Designing a minibinder against a Rhabditida Peptidase_M1 domain-containing protein

This site posed a problem of mixed chemistry: aromatic and aliphatic side chains, on helices and an adjoining loop, lay close to charged ones. A binder had to cover the greasy surface while accommodating the charges. The target was a Peptidase_M1 domain-containing protein from Rhabditida, possibly just one domain of it, and the binder had 90 residues. Every structure and binding outcome here was computed, and none was measured.

Target sequence: MGMKQGLDYDKLLIETDPIVRTIAIELELFHGGDQINIAIVKAPDMTKPMNRKRVDQMVHEFEHMIFGIGPKATQLWTREYQKYANITGAYLYNDHQSWVQGVYQWSQLFAFYKLWAQDFVWENENDPQNLRMKSFRFRIGLSALNNPSDLIIESRTLREIASKYSDMEIYTYEYSRMIADQV

Starting binder: MTRLERLFEKDLKNLTKMIAEEFSKEEERLRKSGGSKEARERFIEVIEFFLELLEKMERAYEDVPEAKEKVQKLMRMLDELKKEVEEARR

The binder met the target with its first two helices. Each mutant was made from the baseline, the best design up to that point, and compared with it.

The first mutant combined L4M and E22K on helix 1 with L53M on helix 2. L4 had touched target I19, E22 target T88, and L53 target F112 and Y113. Set against the baseline, its predicted binding was inferior. The binder shifted, M4 lost steady contact, K22 hydrogen-bonded to the target's I87 backbone, and M53 added target F110 to its partners. These gains apparently did not offset the losses, though no single mutation could be blamed.

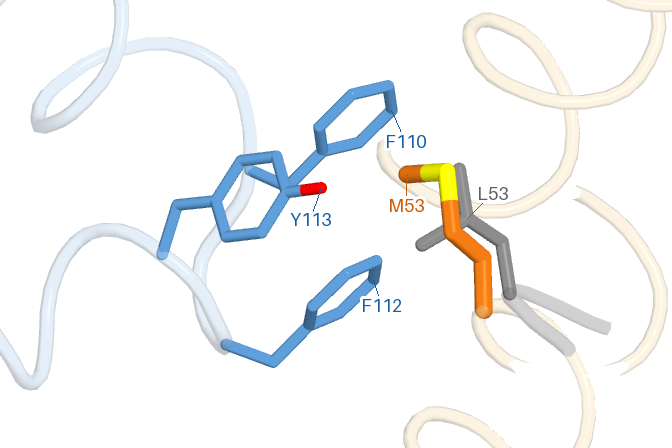
L53M beside target F110, F112 and Y113, with the old side chain gray, the new one orange and target residues blue. Here and below, any dashes link polar atoms that lie close in one sampled model; only those that persist from model to model count as bonds in the text.

L53M was then joined with L15K and E22A. Binder L15 had rested against target F110, with E22 and L53 placed as before. Given these mutations, the binder was expected to bind far worse, and it could not be placed reliably. Putting a charged lysine against a phenyl ring was a plausible cause, but was not tested alone.

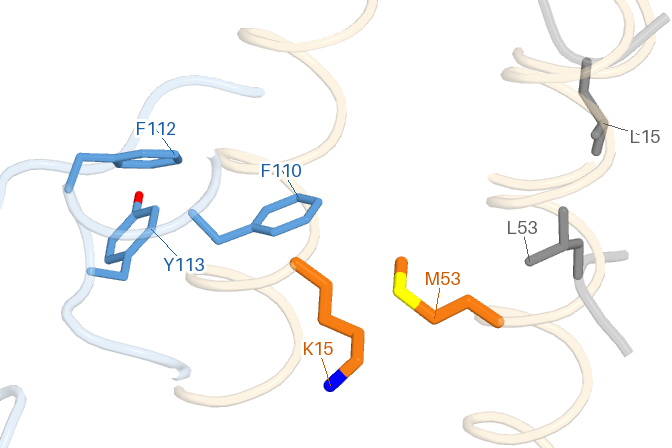
L53M and L15K with target F110, F112 and Y113.

N14D replaced a helix 1 amide, also lying against target F110, with a carboxylate. It was predicted to be favorable for binding and became the baseline. D14 only grazed the ring, so the contacts did not explain the gain.

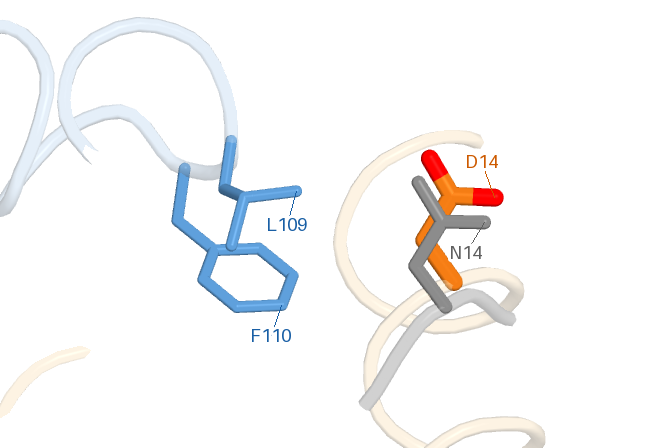
N14D with target L109 and F110.

F49L altered a helix 2 ring that lay across target K83, Y84 and I87. Under this mutation, the modelled interaction was strongly disfavored, and no trustworthy binding arrangement emerged. Leucine is hydrophobic too, so the size or flat face of phenylalanine probably mattered.

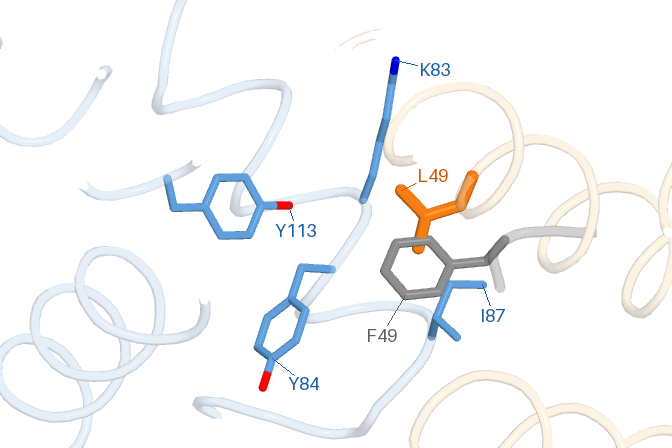
F49L with target K83, Y84, I87 and Y113.

M18Y, E22S and R42E came together. M18 had bridged target Y84 and F110, E22 now just brushed target I87 and T88, and R42, on helix 2, had touched I87 and hydrogen-bonded to the target backbone at N86 and I87. Predicted binding was far inferior to the baseline's, with no dependable placement. Glutamate cannot donate hydrogen bonds as arginine does, and tyrosine may have crowded the methionine's space, but these effects were not separable.

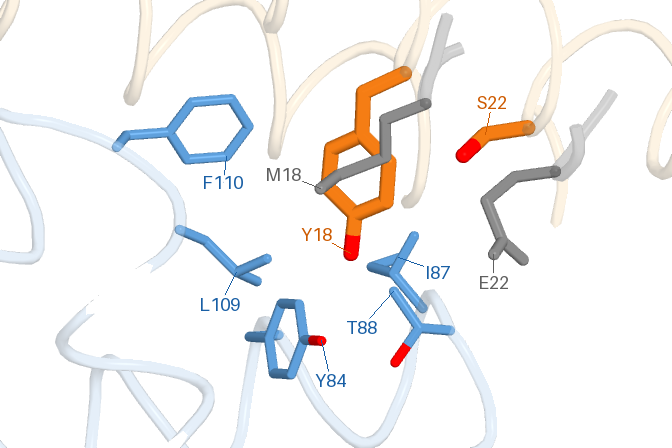
M18Y and E22S with target Y84, I87, T88, L109 and F110.

L7M, D11W and E22Y all fell on helix 1. L7 had skimmed target I19, E22 had skimmed target I87 and T88, and D11 had leaned on target F110 while hydrogen-bonding to the A111 backbone. So mutated, the binder was expected to bind far worse, and its position became uncertain. Replacing a small hydrogen-bond acceptor with bulky tryptophan could have disrupted the fit to the loop.

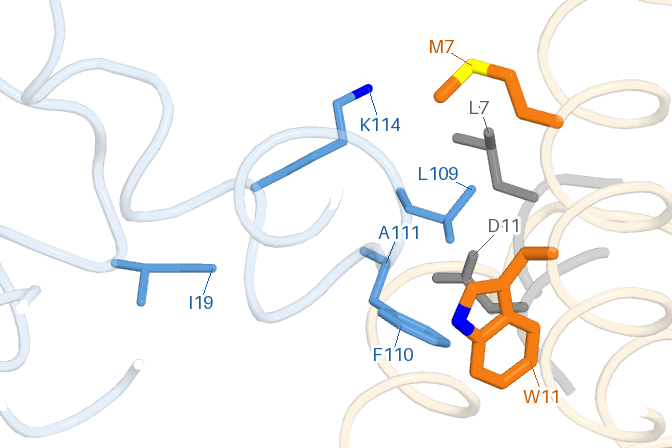
D11W and L7M with target I19, L109, F110, A111 and K114.

E22Y was next made alone, at that same light contact with target I87 and T88. It was computed to be roughly neutral for binding and was not kept. Y22 settled against T88, while binder A60 lost touch with target I23. This suggested that the previous mutant's poor result involved L7M or D11W.

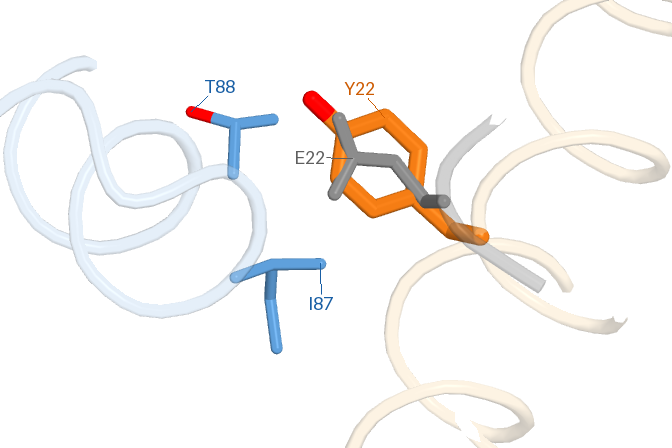
E22Y with target I87 and T88.

L4E was combined with K56M and R59S on helix 2. In this baseline, L4 touched target I19, K56 lay against target F112, and R59 grazed target E26. The predicted interaction was disfavored. E4 and S59 made no steady contact, while M56 reached target F112 and W116. The binder shifted, with L7 and D11 gaining loop contacts and L53 leaving F112. Losing two positive charges near target glutamates may have contributed.

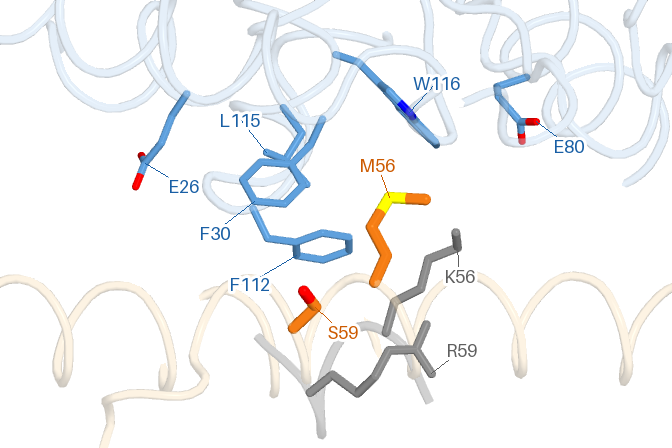
K56M and R59S with target E26, F30, E80, F112, L115 and W116.

Another mutant carried K17A, E41D and K56R. Binder K17 and E41 had no steady target contact, and K56 lay against target F112. Its predicted binding was superior, and all three mutations entered the baseline. R56 kept F112 and formed a salt bridge with target E80, a pairing that lysine had made in the starting design but not after N14D. Binder E62 also ceased to sit near the like-charged target E26. A17 and D41 remained out of contact, making arginine the likeliest contributor, although it was not isolated.

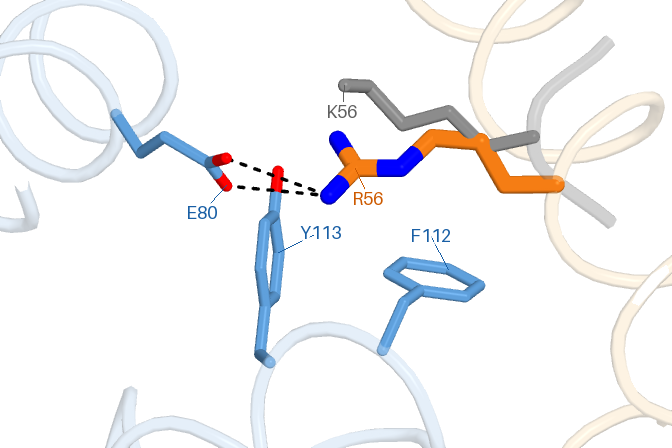
K56R with target E80, F112 and Y113.

L15V, L53I and R56K followed. L15 had touched target F110, L53 target F112, and R56 both F112 and E80. With these mutations, the binder was expected to bind far worse. I53 and K56 kept their partners, but V15 lost F110, binder F50 lost target I87, and E62 again approached target E26. Valine was probably too short, and beta-branched residues suit helices less well than leucine, though blame could not be apportioned.

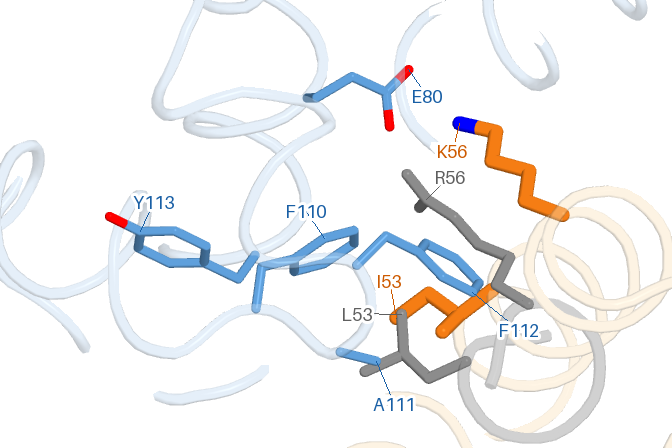
R56K and L53I with target E80, F110, A111, F112 and Y113.

R42F changed the arginine that hydrogen-bonded to the target backbone at N86 and I87. It was predicted to be unfavorable for binding. F42 lay against I87, binder F50 lost that residue, and L7 and D11 gained loop contacts. A ring apparently could not substitute for hydrogen-bond donors here.

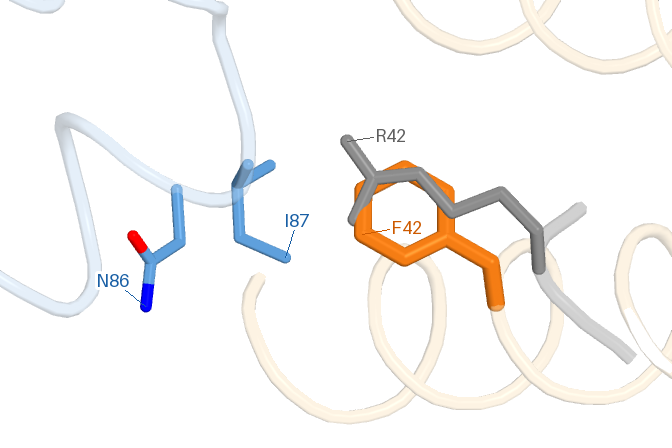
R42F with target N86 and I87.

M57E put an acid on helix 2 where methionine had rested against target F112. Under this mutation, the modelled interaction was disfavored. E57 touched target F110 and A111 and hydrogen-bonded to the backbone of A111 and F112, but binder E52 lost its salt bridge with target K83. Stripping water from a carboxylate in these greasy surroundings may have cost more than the new bonds returned.

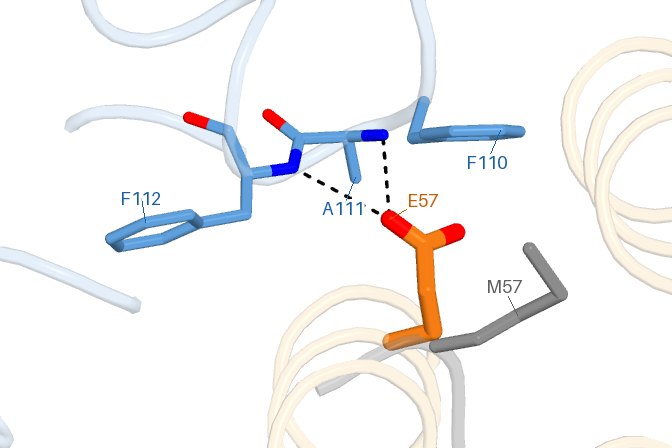
M57E with target F110, A111 and F112.

F49R returned to the ring spanning target K83, Y84 and I87. Against the baseline, predicted binding was far inferior, and the complex could not be modelled with confidence. Arginine would bring positive charge near K83, but the similar result with leucine pointed to loss of the ring as the common cause.

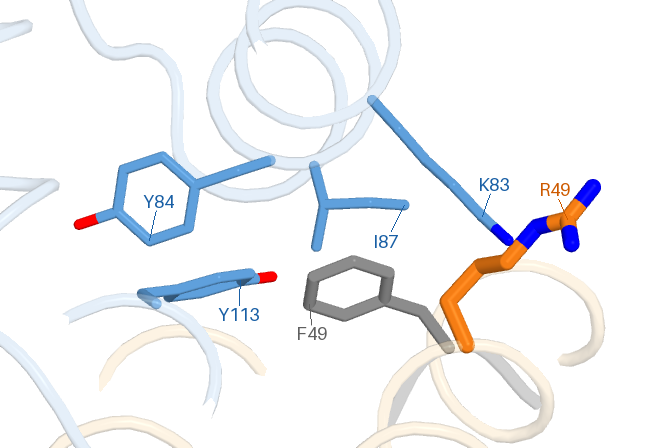
F49R, laid onto the earlier design's pose, with target K83, Y84, I87 and Y113.

R56G removed the side chain that paired with target E80 and covered F112. The binder was then expected to bind far worse. G56 scarcely reached F112, and the salt bridges to target E80 and K83 both disappeared, although binder D11 and D14 gained loop contacts. Glycine may also have loosened the helix.

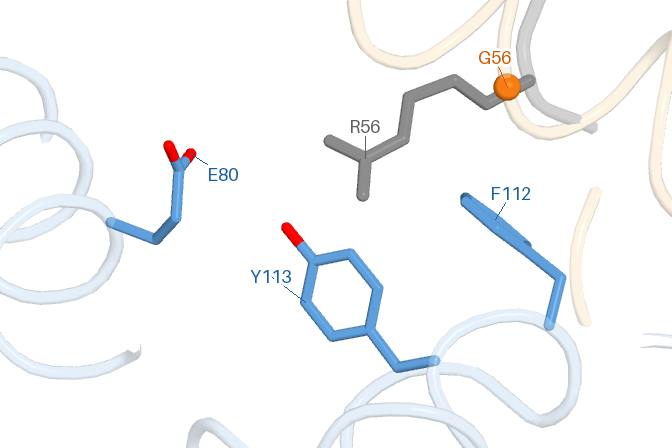
R56G with target E80, F112 and Y113.

E22Y and R42F were combined with Y61F on helix 2. E22 had touched target T88, R42 the target backbone at N86 and I87, and Y61 target A111. The set was computed to be strongly unfavorable for binding and yielded no reliable placement. Neither E22Y nor R42F had been so damaging alone, implicating either the lost Y61 hydroxyl or the combination.

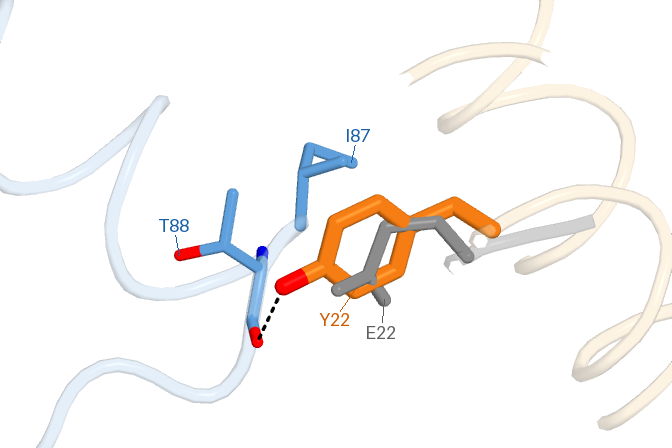
E22Y with target I87 and T88.

R56F offered a ring in place of the arginine contacting target E80 and F112. The predicted interaction was disfavored. F56 kept F112 but could not pair with E80, and the binder shifted, with L7 and D11 gaining loop contacts. Aromatic contact seemed insufficient to replace the charge.

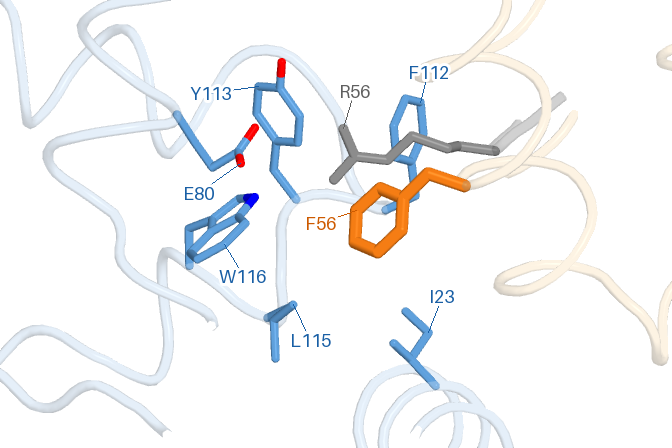
R56F with target I23, E80, F112, Y113, L115 and W116.

R56M put a flexible, uncharged chain at that same position between target E80 and F112. Its predicted binding was inferior to the baseline's. M56 retained F112 and lost the salt bridge, and L7 and D11 again gained loop contacts. Since methionine and phenylalanine both cost less than glycine, nonpolar bulk and positive charge probably each contributed.

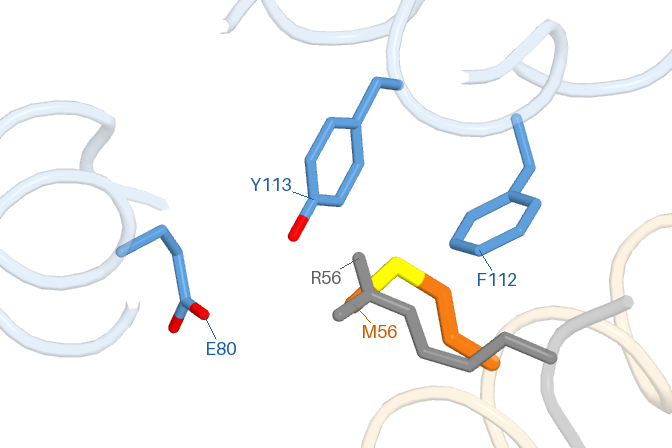
R56M with target E80, F112 and Y113.

The best design overall therefore carried N14D, K17A, E41D and K56R. It was predicted to bind far better than the starting design, with a confidently modelled interface.

Final binder: MTRLERLFEKDLKDLTAMIAEEFSKEEERLRKSGGSKEARDRFIEVIEFFLELLERMERAYEDVPEAKEKVQKLMRMLDELKKEVEEARR

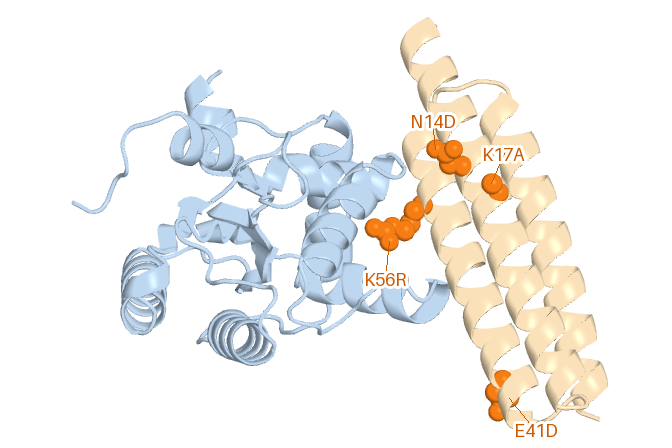
The final complex, with the target pale blue, the binder pale orange and side chains that differ from the start as orange spheres.

For this target, the predictions favored a nonpolar center with well-placed polar partners around it. The clearest preferences were phenylalanine at binder position 49, across target K83, Y84 and I87, and a long, positive side chain at 56, arginine in the best design, reaching target E80 while covering F112. They also favored a hydrogen-bond donor, arginine, at 42 for the target's N86 and I87 backbone, methionine over an acid at 57, and aspartate over asparagine at 14. On weaker evidence from combined mutations, they supported keeping binder L15, M18 and L53 against the target's aromatic rings, and D11 and Y61 beside target A111. Binder E52 and R59 completed the charge pairing with target K83 and E26, while position 22 tolerated tyrosine without gain. The predictions argued against shrinking or charging the nonpolar center, and against trading a salt bridge or backbone hydrogen bonds for hydrophobic contact alone.